The surface this binder covers is mostly helical, with a strip of methionines and alanines, a group of aromatic rings and a few charged side chains. It belongs to a TerB family tellurite resistance protein from Portibacter, possibly a single domain of it.

Target: MNWNQEEFIAYLLIYASYADGEFSLEERQMILNKVNNDSFHKIMAEYAMDDDDAVKMEKIKAYEGIYYPTSVQKQELMHFVKQLFYSDNVFSDDEQDLWERLREII

Starting design: MPETEEERKERVRKELEELAEKIKKILKEKGIELTEEDEKRLKRVSRFAVDFNYDEAKEIFLSALAEQLKKRVPNVSVLIETMKEVL

Folding the sequences together gives this model.
Amino acid sequence: MNWNQEEFIAYLLIYASYADGEFSLEERQMILNKVNNDSFHKIMAEYAMDDDDAVKMEKIKAYEGIYYPTSVQKQELMHFVKQLFYSDNVFSDDEQDLWERLREII
Amino acid sequence: MPETEEERKERVRKELEELAEKIKKILKEKGIELTEEDEKRLKRVSRFAVDFNYDEAKEIFLSALAEQLKKRVPNVSVLIETMKEVL
């Protein structure tokens, strides 16, 4: 797969959205503010076809290194993830666990 | 009487199963066979696609199909758009 930056952001945010096993309307809308419908459906399909969390994390790590190589860019990326987690004003334990995991690889 | 989330998901699951059977028939008529691995991946996609209404679930499913076929079928985008006319 060869993602552009928009597609990578969609994948990361979809991955983060499933942190607590649910994909809310608020999270869906935030992603659609950054990517168009066709890209969203394509990347959702790819996310669903990736069976192993290790595969998903390796893809995130690889593309993060391509598009957000600097410390400042990595901070911007983590800011997007944080905005997504706070979209319903609740930061769950599952989201906090995922946040810590993402900080280790981003 | 509003549909429960579980009833909604089951309805979408059944609609996707029917879609998959129609797609398999169309592809067979065009000489294209889905592998066992293709069908496994599409079933996995369906499990996630039930989180959406059928129109969106269908687009997600067709995007997965396109990805499975893109290295084996020339002009896969045209094939998918043509199939949408009868699905």
């Amino acid at each position: 797969m060869n993602w552009n930056q928009e597609e990578f952001i969609a994948y990361l945010l979809i991955y983060a959205s499933y942190a607590d096993g649910e994909f809310s309307l608020e999270e869906r809308q935030m992603i659609l503010n950054k990517v168009n419908n066709d890209s969203f459906h394509k990347i959702m399909a790819e996310y669903a076809m990736d069976d192993d969390d290790a595969v998903k994390m390796e893809k995130i790590k690889a593309y993060e290194g391509i598009y957000y190589p600097t410390s400042v860019q990595k901070q911007e990326l983590m800011h997007f993830v944080k905005q997504l987690f706070y979209s319903d004003n609740v930061f769950s334990d599952d989201e906090q666990d995922l946040w810590e995991r993402l900080r280790e690889i981003i | 009487m509003p549909e429960t989330e579980e009833e909604r998901k089951e309805r979408v699951r059944k609609e996707l199963e029917e879609l998959a059977e129609k797609i398999k028939k169309i592809l067979k008529e065009k000489g294209i066979e889905l592998t066992e691995e293709d069908e496994k991946r599409l079933k996995r996609v369906s499990r996630f696609a039930v989180d959406f209404n059928y129109d969106e679930a269908k687009e997600i499913f067709l995007s997965a199909l396109a990805e499975q076929l893109k290295k084996r079928v020339p002009n896969v985008s045209v094939l998918i758009e043509t199939m949408k006319e009868v699905l």

The binder, an 87-residue miniprotein, meets the target through its second and third helices and the loop between them. Every structure and binding outcome here is a model's prediction, with nothing measured. Each trial makes one substitution in the binder and is compared with the best design so far.

The first trial is E56R, on helix 3, where the glutamate forms a salt bridge with the target's R28. It is predicted to be harmful. The arginine only grazes target N37, and the binder's I60 and A64 lose packing. Trading an opposite charge for a like charge near R28 is the likely cause.

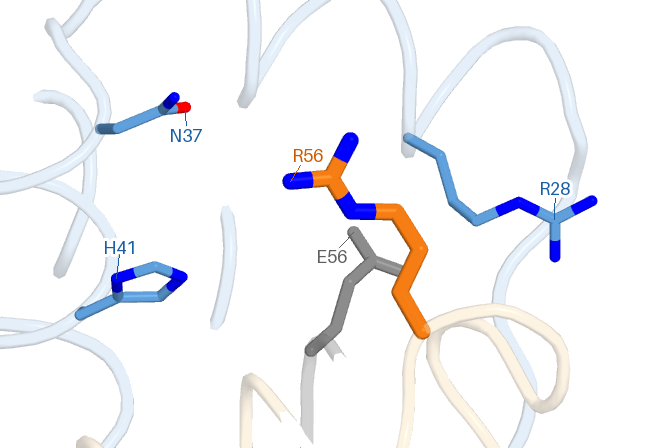
E56R with target R28, N37 and H41, showing the old side chain in gray, the new one in orange and the target's residues in blue. Dashes in these pictures mark polar contacts in a single prediction; the description keeps to bonds found in a majority of the models.

S63V replaces a helix 3 serine that brushes the target's H41, K42 and A45. The model finds it harmless. Valine settles against A45, but the added contact brings no clear benefit, and serine stays.

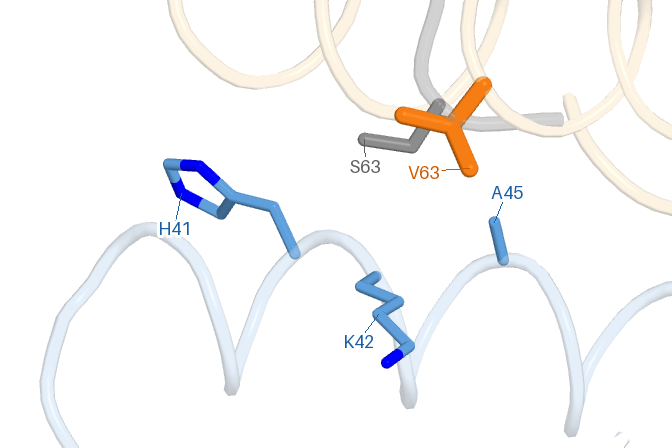
S63V with target H41, K42 and A45.

F48K changes a helix 2 phenylalanine that rests against the target's Y18, M44, Y47 and A48. It is predicted to boost binding and is carried forward. Lysine touches the same residues, so the contacts alone don't explain the gain. Perhaps its carbon chain supplies enough packing while its charged tip suits a target that is acidic overall.

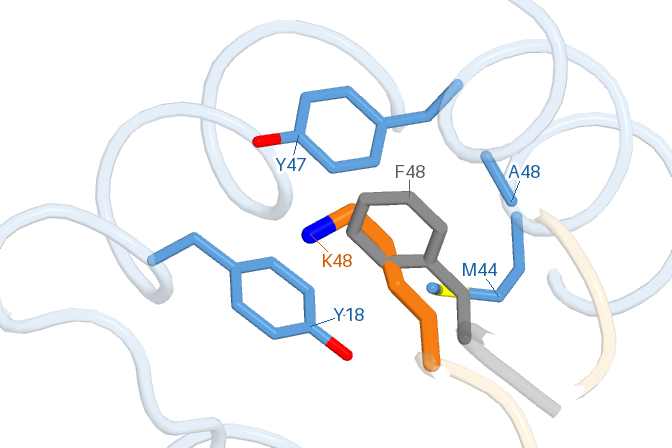
F48K with target Y18, M44, Y47 and A48.

S63Y puts an aromatic ring in place of the serine that skims target H41, K42 and A45. Predicted binding is about the same. Tyrosine lies against H41 and K42, suggesting a position with room to spare and little to offer. Serine stays again.

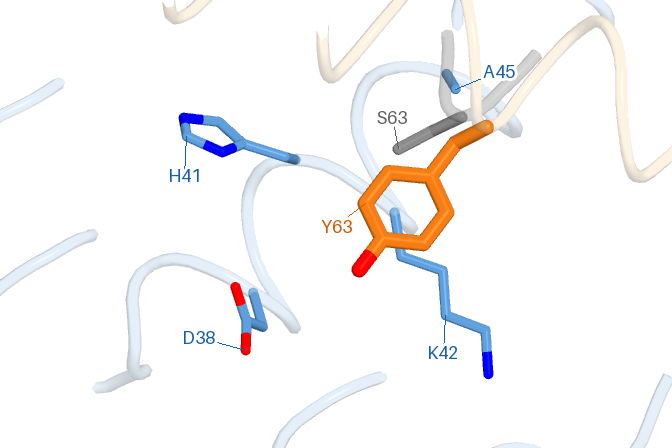
S63Y with target D38, H41, K42 and A45.

A64I enlarges a helix 3 alanine that sits against the target's M49. The result is a large predicted loss, and the model cannot place the binder with confidence. A branched side chain probably doesn't fit where the two proteins come this close.

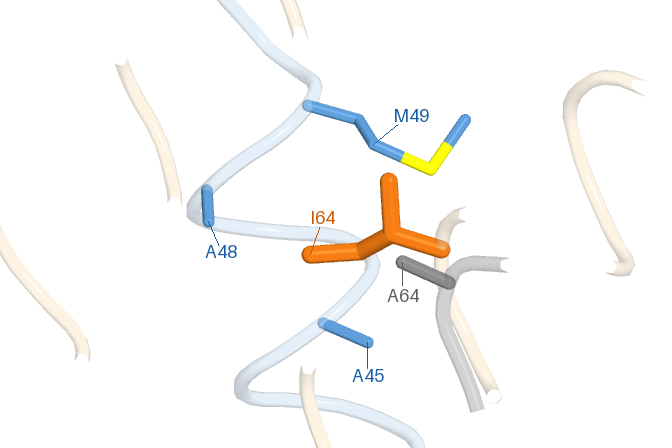
A64I with target A45, A48 and M49.

A64G takes away that alanine's methyl group, its contact with target M49. This design is more likely to bind, by the model, and the glycine joins K48 in the best design so far. Glycine hardly touches the target, but binder V45 now reaches target A45 and binder E56 gains a hydrogen bond to target H41, while K48 loses touch with target Y47. Glycine usually costs a helix some stability, but here it may let the surfaces settle together.

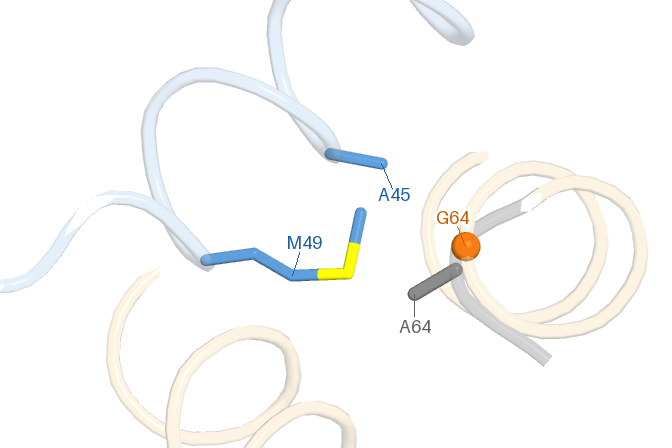
A64G with target A45 and M49.

Q68R swaps a helix 3 glutamine that leans on the target's M49. It is predicted to be harmless but no improvement, so it is not kept. Arginine leans on M49 too, which suggests that the carbon stem matters more than the polar tip.

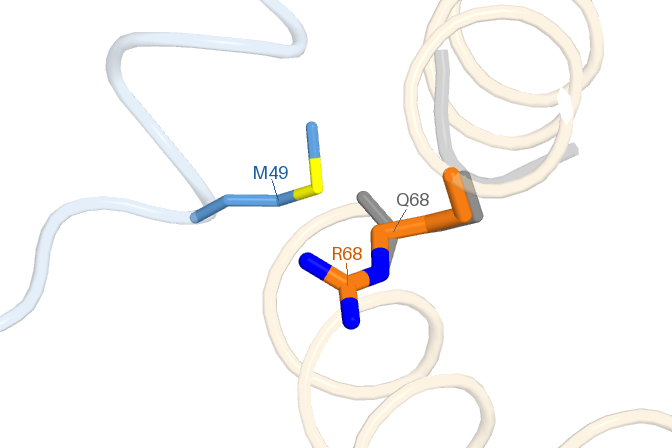
Q68R with target M49.

G64Y replaces the new glycine, which makes only glancing contact with target A45 and M49. The variant is far less likely to bind, by the model, and no reliable arrangement of the complex emerges. As with isoleucine, crowding is the likely reason.

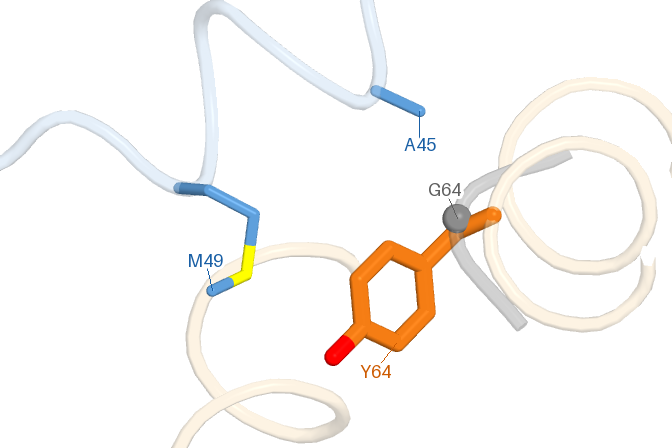
G64Y with target A45 and M49.

D51T alters the binder's helix 2 aspartate that hydrogen-bonds to target Y18. The prediction barely moves, and aspartate stays. Threonine gives up that bond and touches target F23, while binder K48 picks up a backbone hydrogen bond with Y18. These new contacts may offset the lost one.

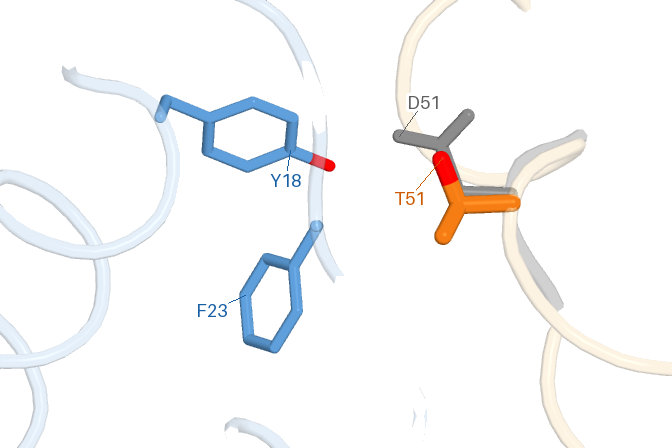
D51T with target Y18 and F23.

D51K reverses the charge of the same partner of target Y18. It is predicted to diminish binding, even though the lysine forms a salt bridge with target E22 and rests on F23. Unlike the threonine variant, it gains no replacement bond to Y18, which may be the difference. A new salt bridge is no guarantee of a better interface.

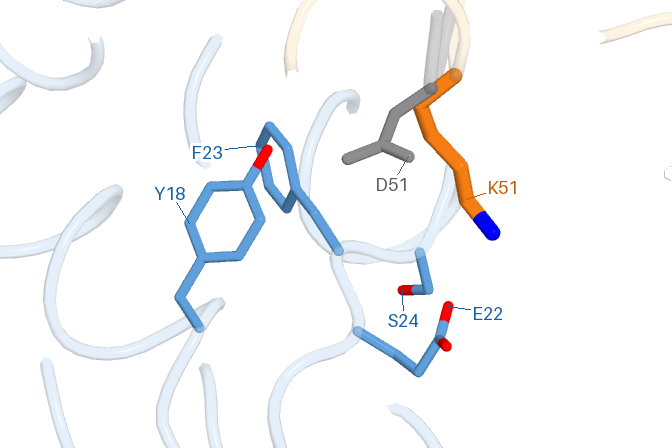
D51K with target Y18, E22, F23 and S24.

E56K changes the glutamate that now both pairs with target R28 and hydrogen-bonds to target H41. The outcome is a predicted loss. Lysine keeps the bond to H41, and binder D51 gains a backbone hydrogen bond with R28, but the salt bridge is gone. Together with E56R, this suggests that a positive charge is poorly placed here.

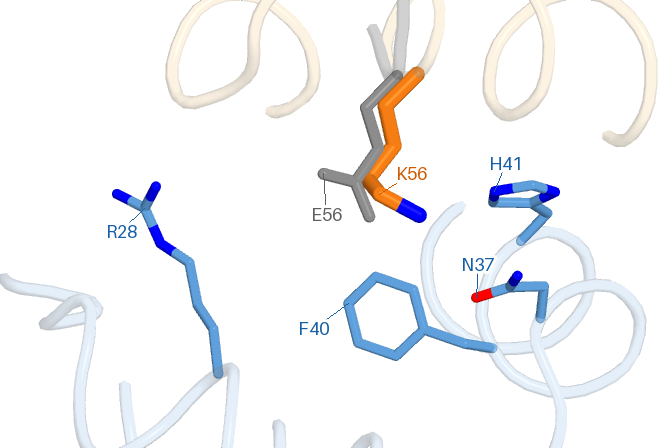
E56K with target R28, N37, F40 and H41.

D51N exchanges the aspartate bonded to target Y18 for its neutral amide. It is predicted to be harmless and is not adopted. Asparagine keeps the hydrogen bond and touches target F23, and the backbone bond between binder K48 and Y18 appears again. This position seems not to need a negative charge.

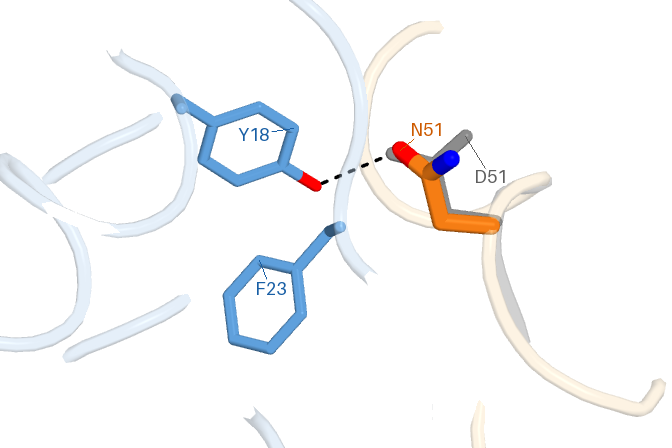
D51N with target Y18 and F23.

E59T shortens a helix 3 glutamate that lies against the target's H41. The model sees no real change, so glutamate stays. Threonine makes the same contact, which apparently requires neither length nor charge.

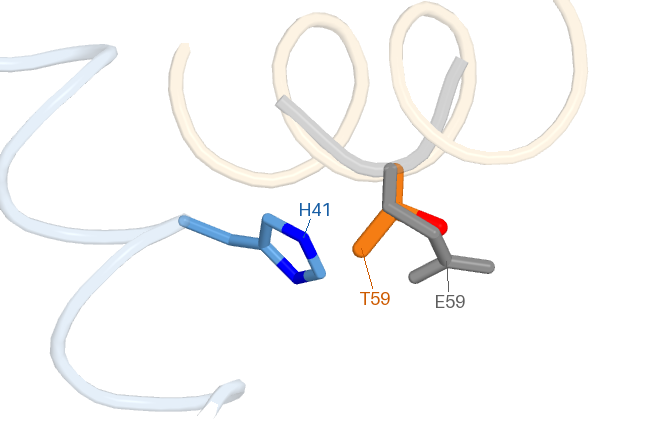
E59T with target H41.

E56D trims one carbon from the glutamate that engages target R28 and H41. The substitution is predicted to be harmless, though it earns no place in the design. Aspartate packs less but keeps both the salt bridge and the hydrogen bond. Set beside arginine and lysine, it points to charge as the main requirement here.

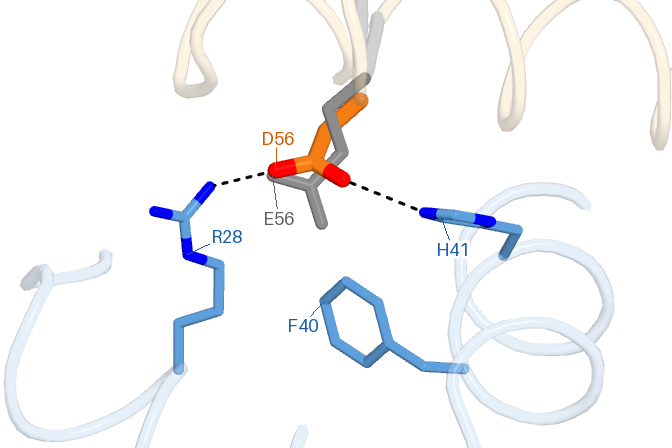
E56D with target R28, F40 and H41.

I60N puts a polar side chain in place of the helix 3 isoleucine nestled against target H41, M44 and A45. It is predicted to be very harmful, and the model finds no dependable placement for the binder. Asparagine is probably a poor fit for this largely nonpolar spot, since burying an amide without hydrogen-bond partners is costly.

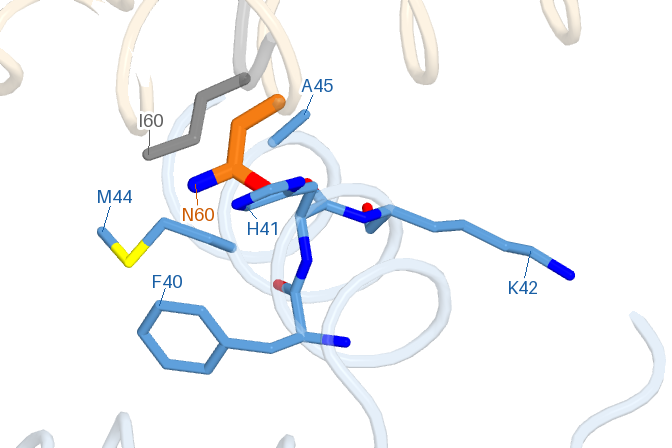
I60N laid onto the earlier design's pose, with target F40, H41, K42, M44 and A45.

G64E adds an acidic side chain where glycine skims target A45 and M49. Predicted binding drops sharply. Glutamate does reach M49, as does binder R44, but the binder's V45 and Q68 lose their hold on it, and R44 no longer packs against the target's D51. The larger side chain appears to push its neighbours out of place, in line with the other bulky residues tried here.

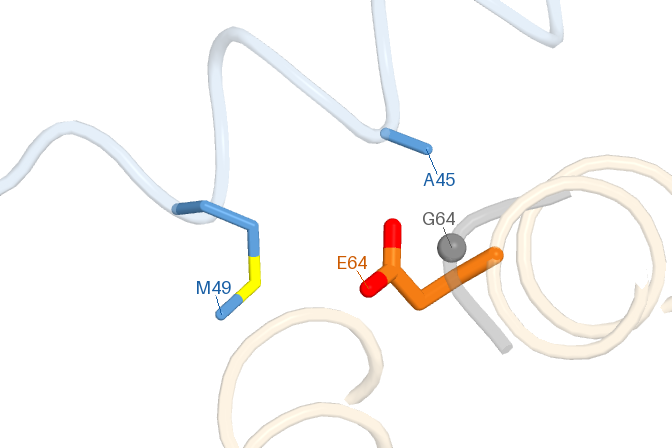
G64E with target A45 and M49.

Q68P replaces the glutamine resting on target M49. This variant is less likely to bind, by the model. Proline keeps no consistent contact with the target. It lacks the reach of glutamine or arginine, and with no backbone NH it may also distort helix 3.

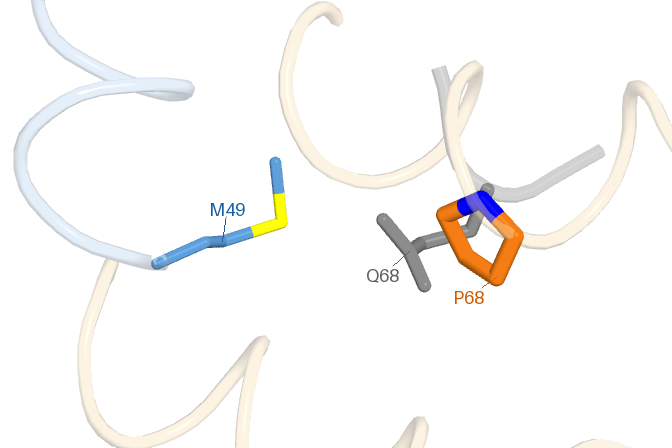
Q68P with target M49.

R41K changes a helix 2 arginine that also touches the target's M49. The predicted effect is neutral, and arginine stays. Lysine preserves the contact, plausibly because it offers a similar long stem and the same charge.

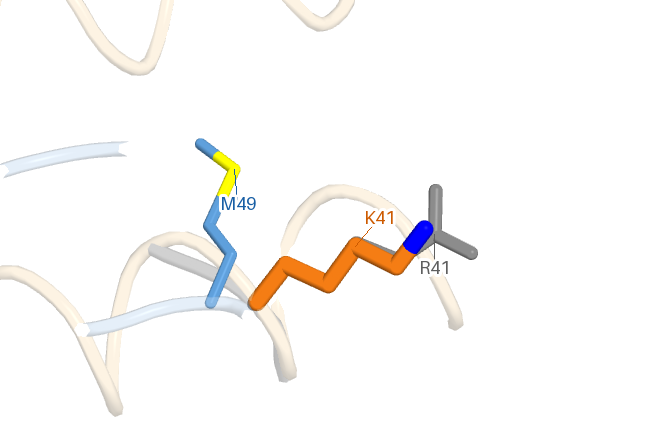
R41K with target M49.

F52D replaces the loop phenylalanine that sits among the target's F23, R28, F40 and M44. It brings a large predicted loss. Aspartate hydrogen-bonds to target Y18 and touches F23, but no longer packs against R28, F40 or M44. A small charged group probably cannot stand in for a ring in this mostly hydrophobic pocket.

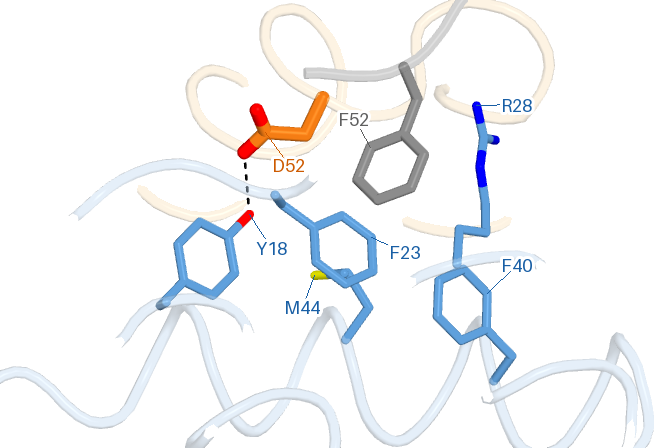
F52D with target Y18, F23, R28, F40 and M44.

The best design overall is F48K+A64G. It is a large predicted gain over the start, and the model is confident in its interface.

Final design: MPETEEERKERVRKELEELAEKIKKILKEKGIELTEEDEKRLKRVSRKAVDFNYDEAKEIFLSGLAEQLKKRVPNVSVLIETMKEVL

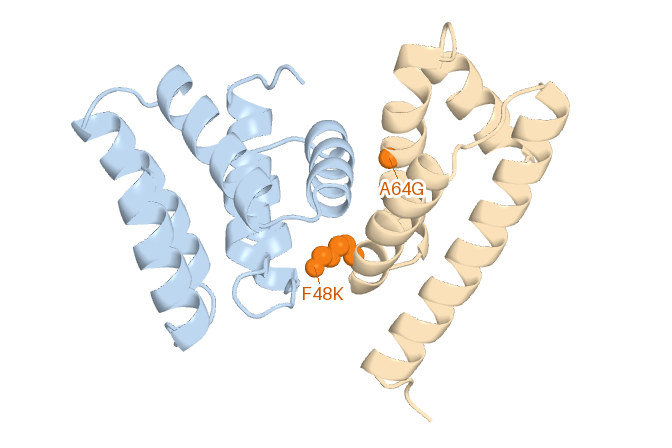
The final complex, with the target in pale blue, the binder in pale orange and the side chains that differ from the start as orange spheres.

For this target, the predictions favor a binder with hydrophobic anchors: an aromatic ring at position 52 among target F23, F40 and M44, and a nonpolar side chain such as isoleucine at 60 against target H41, M44 and A45. They favor an acid at 56, either glutamate or aspartate, facing target R28, and lysine over phenylalanine at 48. Position 64 does best with glycine, leaving room near target M49, while long side chains at 41 and 68 rest on that methionine. The binder's R44 and V45 also contact it, though neither was varied.

Positions 59 and 63 tolerate the changes tried, and binder position 51 accepts aspartate, asparagine or threonine. The things to avoid, by the model, are anything larger than alanine at 64, a small polar or charged residue at either anchor, positive charge at 51 or 56, and proline at 68.